The starting design is an 80-residue minibinder that lays its first and third helices against the MPN domain of human eukaryotic translation initiation factor 3 subunit F.

Target: VRLHPVILASIVDSYERRNEGAARVIGTLLGTVDKHSVEVTNCFSVPHNESEDEVAVDMEFAKNMYELHKKVSPNELILGWYATGHDITEHSVLIHEYYSREAPNPIHLTVDTSLQNGRMSIKAYVSTLMG

Starting design: NDPNLTDRDAALIFYRGMQGIAELLNRGFRSKQDRINTLRYIISRLEEIIYIVEYPDELRKMAERTKRRYERLLRIVEAQ

Predicted complex (target, then binder):
Amino acid sequence: VRLHPVILASIVDSYERRNEGAARVIGTLLGTVDKHSVEVTNCFSVPHNESEDEVAVDMEFAKNMYELHKKVSPNELILGWYATGHDITEHSVLIHEYYSREAPNPIHLTVDTSLQNGRMSIKAYVSTLMG
Amino acid sequence: NDPNLTDRDAALIFYRGMQGIAELLNRGFRSKQDRINTLRYIISRLEEIIYIVEYPDELRKMAERTKRRYERLLRIVEAQ
């Protein structure tokens, strides 16, 4: 998986603009697929609401954004999704499953912007899990 | 006047507006009043987008549907 530096800058910028105590940033990854590589060239944030009891990522919003994106840049496809911080709950599984409907091998990036050791931690997960 | 250019321009305007809306929603809220103020601003922005994209009917309907969703959410938040 190749990430354009502008994608990381966009994620960090969104994270830094959030209000103190705000939830993490979640969004959609866009780009192109080569034979053996996936290139992330664009992204957009997706509204979400975190609660202990509910999955709250607005997937209808994401679908609408993708439809608009196709009219603007038809060569870029949904590749997956990203989240700042660490999300290992069943919410992550549900979100990933939803993106699987749009991409056969969706990417899940976690970007830890906490700077715990002075560095951003980036992890990428690729899954073909359909269920 | 190029209708295809107009449709693409309208889509870009809507796309950028929606990006801004998502950024506002994902910042979180400091209070109930902050959430109400933010939702009212979002609805106002969608009204502006609807005005701009009124004649690509598909895009206008999408924006109107989105606005109605946030109007419903605003009413829910106000009732809390």
């Amino acid at each position: 998986v190749r990430l354009h530096p502008v994608i990381l800058a966009s994620i960090v910028d969104s994270y830094e603009r959030r209000n103190e105590g705000a939830a993490r940033v979640i969004g959609t990854l866009l780009g192109t697929v080569d034979k053996h590589s996936v290139e992330v060239t664009n992204c957009f944030s997706v509204p979400h609401n975190e609660s202990e009891d509910e999955v709250a990522v607005d997937m209808e919003f994401a679908k609408n954004m993708y439809e608009l994106h196709k009219k603007v840049s038809p060569n870029e496809l949904i590749l997956g999704w990203y989240a700042t911080g660490h999300d290992i709950t069943e919410h992550s599984v549900l979100i990933h499953e939803y993106y699987s409907r749009e991409a056969p091998n969706p990417i899940h990036l976690t970007v830890d912007t906490s700077l715990q050791n002075g560095r951003m931690s980036i992890k990428a997960y690729v899954s073909t899990l359909m269920g | 006047n190029d209708p295809n250019l107009t449709d693409r321009d309208a889509a870009l305007i809507f796309y950028r507006g929606m990006q801004g809306i998502a950024e506002l929603l994902n910042r979180g809220f400091r209070s109930k009043q902050d959430r109400i103020n933010t939702l009212r601003y979002i609805i106002s922005r969608l009204e502006e987008i609807i005005y701009i994209v009124e004649y690509p009917d598909e895009l206008r309907k999408m924006a109107e549907r989105t606005k109605r969703r946030y109007e419903r959410l605003l009413r829910i938040v106000e009732a809390q």

All structures here are predicted, and binding outcomes are computed from them rather than measured.

On helix 1, Tyr15 nestles among target Phe44, Met65, Leu68 and His69, Met18 rests on target Phe61 and Met65, and Glu23 and Asn26 supply hydrogen bonds. Helix 3 adds salt bridges, from Glu58 to target Lys71 and from Arg69 to target Asp58 and Glu60. Each trial alters the best binder so far, called the template.

Trial 1 combines Pro3→Ser, Asp9→Glu, Phe14→Val and Leu59→Phe, which, from what the model says, likely enhances binding. Val14 keeps the contact with target Leu68, while Phe59 reaches target Leu68 as well as Lys71. Positions 3 and 9 make no lasting contact. Redistributing bulk may improve the fit, but no substitution is tested alone. All four enter the template.

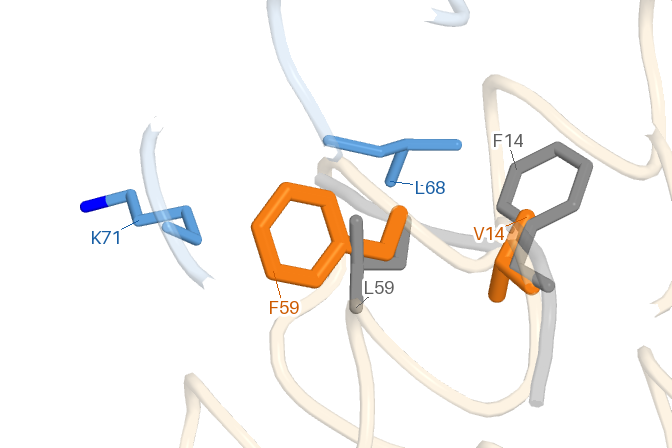
Leu59→Phe and Phe14→Val beside target Leu68 and Lys71, with old side chains gray, new ones orange and target residues blue. Only one of the repeated predictions is pictured each time, with dashes for its possible hydrogen bonds; the description keeps to bonds found in a majority of the models.

Trial 2 pairs Ile21→Phe with Arg69→Asn, and predicted binding deteriorates sharply. In the template, Ile21 touches target Phe61 and Arg69 pairs with target Asp58; the variant cannot be placed reliably. Crowding by the ring, loss of the charge, or both could be responsible. Neither is kept.

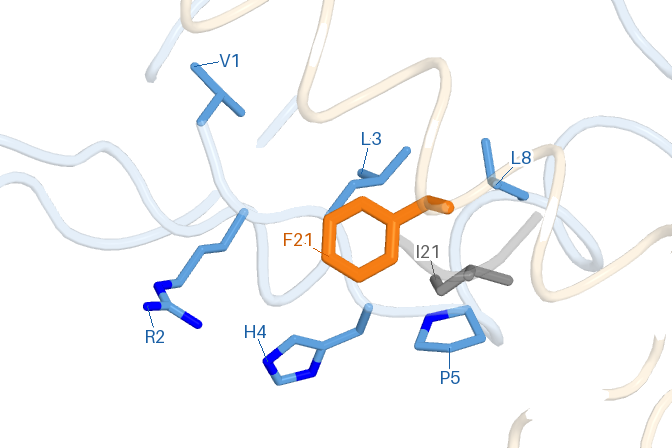
Ile21→Phe, with the old binder overlaid on the new pose, near target Leu3, His4, Pro5 and Leu8.

With the template as the baseline, Ala11→Ile in trial 3 greatly lowers predicted affinity and is dropped. Ala11 lies against target Leu68 and Lys71, whereas isoleucine leaves no dependable binding mode. A branched side chain probably does not fit between these helices.

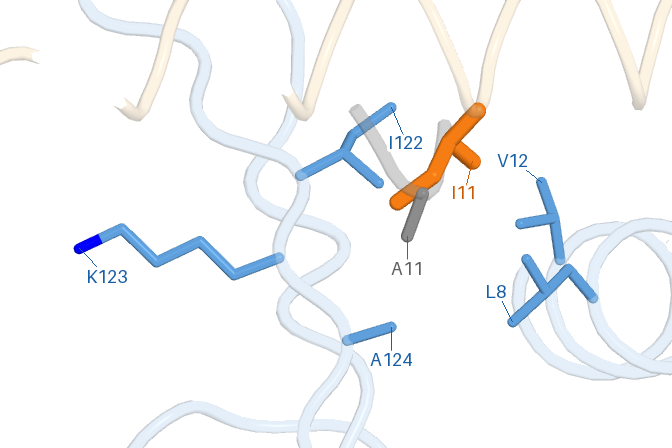
Ala11→Ile, with the old binder overlaid on the new pose, near target Leu8, Val12 and Ile122.

For trial 4, carrying Tyr55→Glu, Phe59→Leu, Lys61→Glu and Leu73→Glu, modelled affinity falls steeply. The binder sits differently, and position 59 loses target Leu68 and Lys71. The other three positions have no stable contact before or after, so their added negative charge may act indirectly. The template stands.

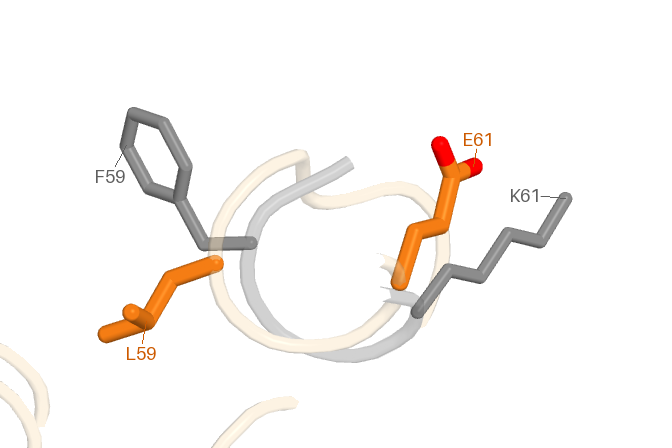
Phe59→Leu and Lys61→Glu, with the old binder overlaid on the new pose and no target residue close enough to draw.

The binder with Pro56→His, trial 5, is expected to bind slightly more avidly than the template. Neither residue engages the target from this loop, so contacts do not explain the gain. His56 is carried forward.

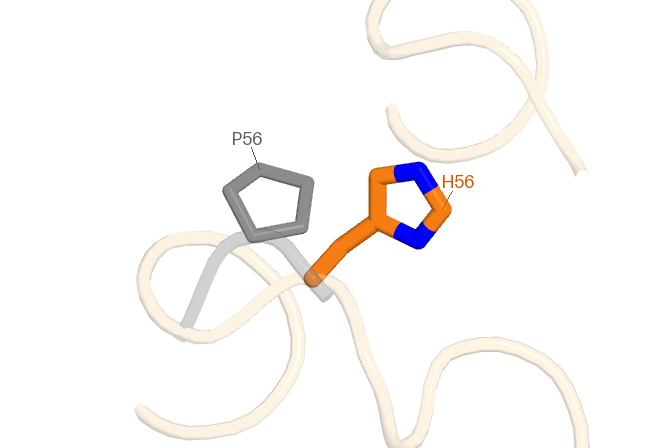
Pro56→His, with no target residue close enough to draw.

What Ala11→Leu does to predicted binding in trial 6 is reduce it. Leucine reaches target Leu68 and Val72 in addition to Lys71. Some other contacts form too, but binder Arg8 and Leu12 lose their hydrogen bond and packing, respectively, at target Val72, and binder Tyr15 leaves target Phe44. As with isoleucine, space appears too tight, and Ala11 stays.

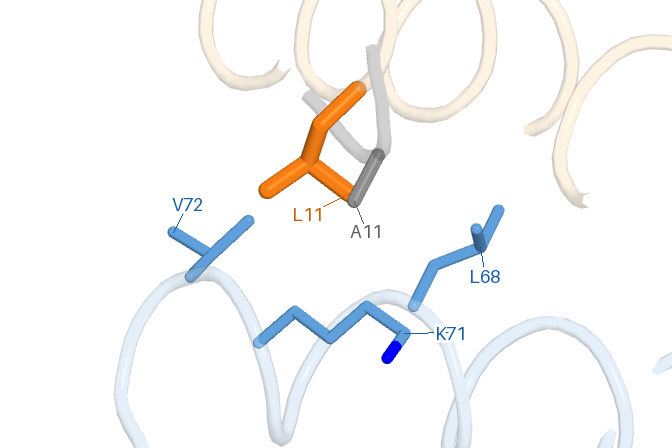
Ala11→Leu among target Leu68, Lys71 and Val72.

According to the model, Phe59→Leu in trial 7 likely has little effect on binding. Leucine keeps target Lys71 and gives up target Leu68, while binder Glu58 gains a salt bridge to that lysine. Phe59 stays, though it seems unlikely to explain trial 1 by itself.

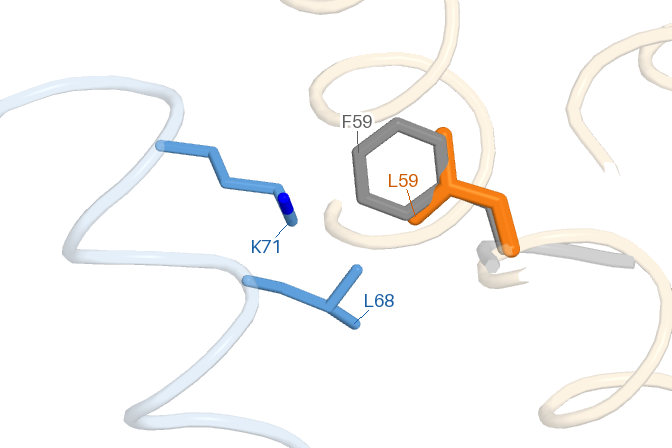
Phe59→Leu beside target Leu68 and Lys71.

The takeaway for Arg30→Asn, trial 8, is that computed binding holds steady. Either side chain only grazes target Asn19, suggesting that this loop position contributes little. The template keeps Arg30.

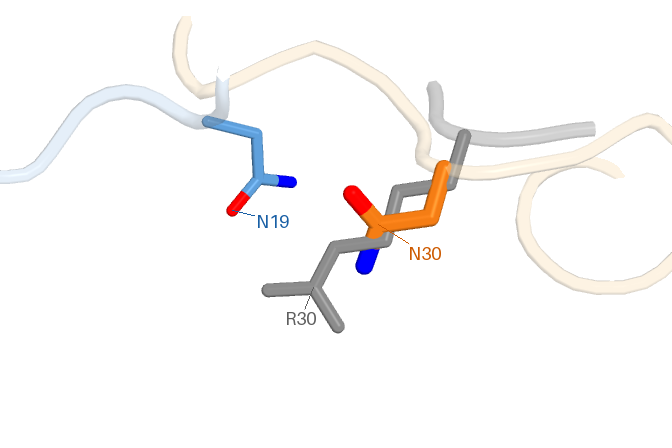
Arg30→Asn near target Asn19.

Against the template, Arg69→Lys with Glu78→Leu in trial 9 keeps predicted affinity at baseline. Lysine preserves the positive charge and the salt bridge to target Asp58, and position 78 has no regular target partner in either form. The pair is not adopted.

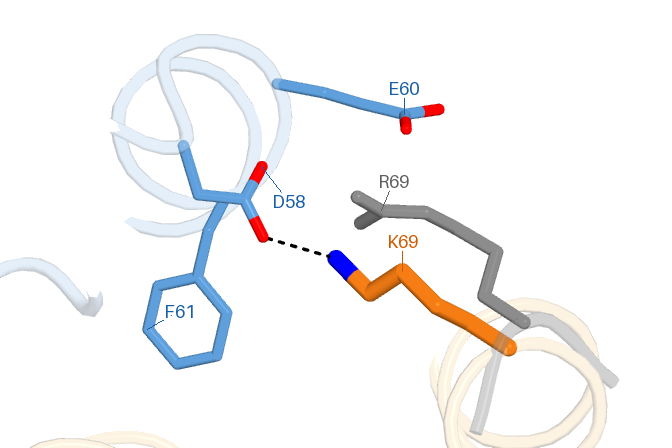
Arg69→Lys near target Asp58, Glu60 and Phe61.

For the Asp2→Asn and Arg69→Lys variant of trial 10, modelled affinity rises slightly. The bridge to target Asp58 again survives, and position 2 makes no lasting contact. Comparison with trial 9 hints at a role for Asn2, but the contacts offer no reason. Both substitutions join the template.

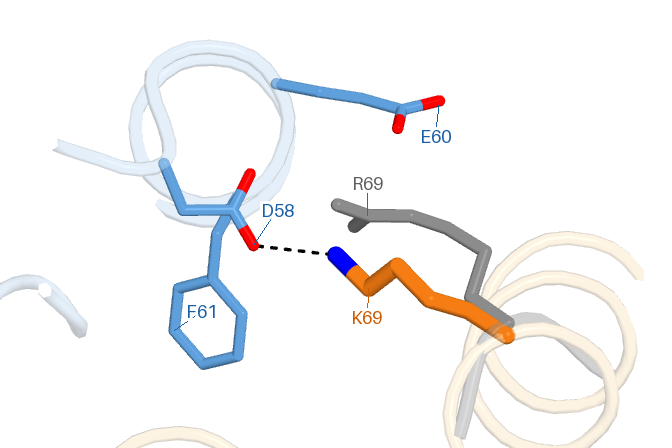
Arg69→Lys alongside target Asp58, Glu60 and Phe61.

In trial 11, the binder with Glu23→Ser is predicted to bind about as avidly as the template. Glutamate hydrogen-bonds to target Ser14 and Ser45, while the shorter serine merely brushes the latter. New contacts, including a hydrogen bond from binder Asn26 to target Ser45, may compensate. Glu23 is retained.

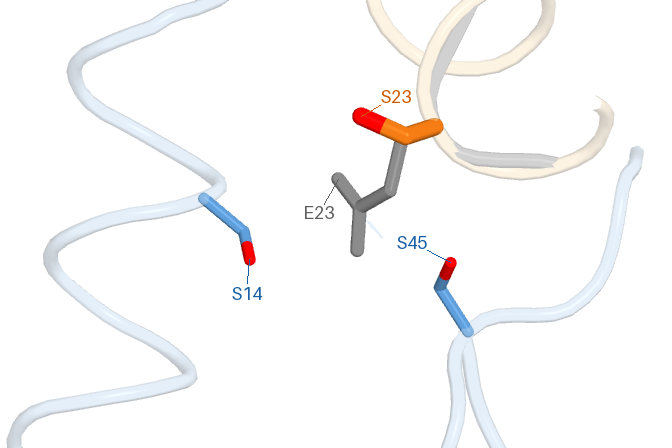
Glu23→Ser beside target Ser14 and Ser45.

Ser3→Pro, trial 12, does essentially nothing to computed binding. Neither residue holds on to the target, and Ser3 stays. Together with trial 7, this suggests that Val14 or Glu9 contributed to the gain in trial 1, though neither is isolated.

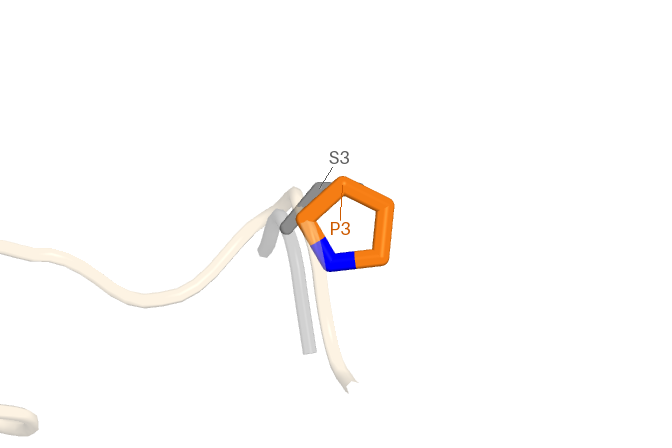
Ser3→Pro, with no target residue near enough to show.

Trial 13 brings together Ala11→Val, Leu25→Ile, Arg27→Trp and Arg30→Tyr, which the model says likely diminishes binding severely. The original residues meet target Lys71, Pro47, Arg18 and Asn19, but the variant finds no convincing placement. Crowding at position 11 would fit the isoleucine and leucine results, although any of the four could contribute. None is kept.

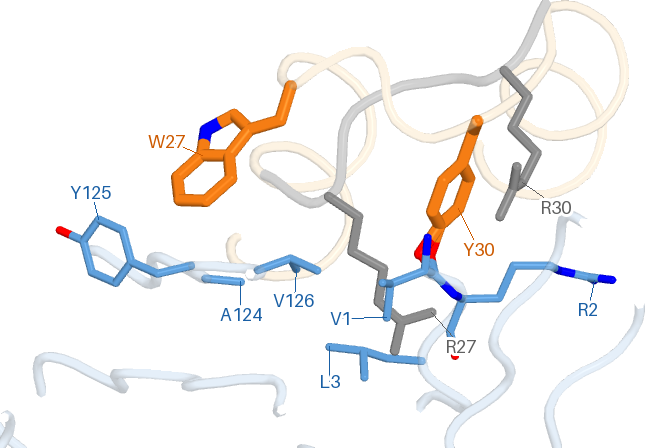
Arg27→Trp and Arg30→Tyr, with the old binder overlaid on the new pose, near target Val1 to Leu3 and Ala124 to Val126.

With Tyr70→Phe in trial 14, predicted binding holds steady. Tyrosine skims target Pro47, Asp58 and Phe61, while phenylalanine settles against the last of these. The hydroxyl appears dispensable, but removing it brings no clear benefit, so Tyr70 remains.

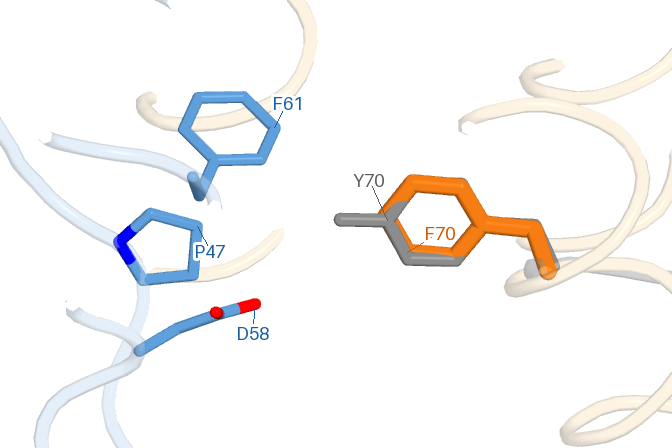
Tyr70→Phe near target Pro47, Asp58 and Phe61.

Relative to the template, Phe59→Leu, Lys61→Glu, Lys69→Arg and Leu73→Glu in trial 15 leave modelled affinity at baseline. Position 59 loses target Leu68, Arg69 bridges to target Glu60 as well as Asp58, and positions 61 and 73 stay without regular contacts. Three of these substitutions appear in trial 4, which casts suspicion on Tyr55→Glu there, although the template has since changed. The set is not adopted.

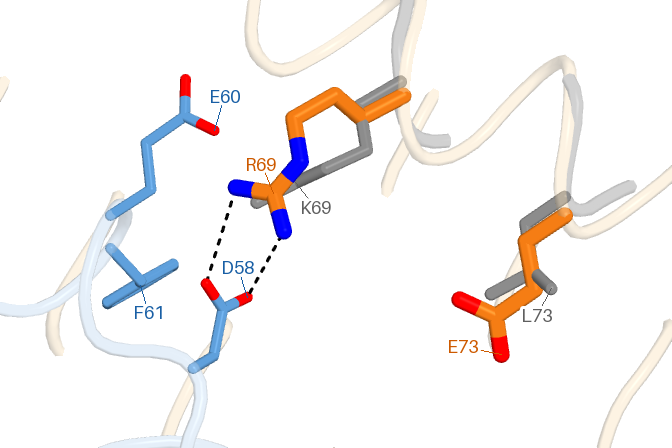
Lys69→Arg and Leu73→Glu, shown with target Asp58, Glu60 and Phe61.

The best design is the template from trial 10, carrying Asp2→Asn, Pro3→Ser, Asp9→Glu, Phe14→Val, Pro56→His, Leu59→Phe and Arg69→Lys. It is predicted to bind far better than the start, with moderate confidence in its interface.

Final design: NNSNLTDREAALIVYRGMQGIAELLNRGFRSKQDRINTLRYIISRLEEIIYIVEYHDEFRKMAERTKRKYERLLRIVEAQ

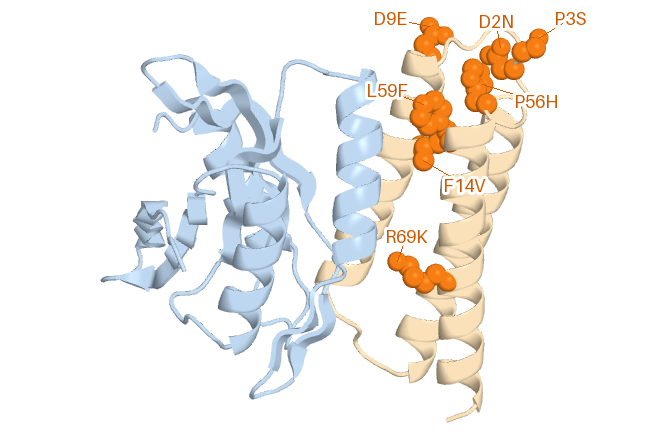
The final complex, with the target pale blue, the binder pale orange and side chains that differ from the start as orange spheres.

The predictions favor a binder that covers target Pro47, Phe61, Met65, Leu68 and Val72 with a largely nonpolar face. Leu12, Val14, Tyr15, Met18, Ile21, Ala22 and Leu25 provide it on helix 1, supported by Met62 and either phenylalanine or leucine at 59. Hydrogen bonds join binder Tyr15 to target His69, binder Asn26 to target Val46 and His48, and the binder backbone at 27 and 28 to target Asn19. Many of these positions are never varied, so their importance is inferred from structure alone. At the edge, binder Glu58 complements target Lys71, and either lysine or arginine at 69 suits target Asp58.

Binder positions 3, 23, 30 and 70 tolerate the single substitutions tried. The clearest predicted preference is for alanine at 11, since every variant with a larger residue there fares worse. More tentatively, because the evidence comes from combined substitutions, the predictions favor avoiding a bulky ring at 21, a neutral residue at 69 and glutamate in place of Tyr55.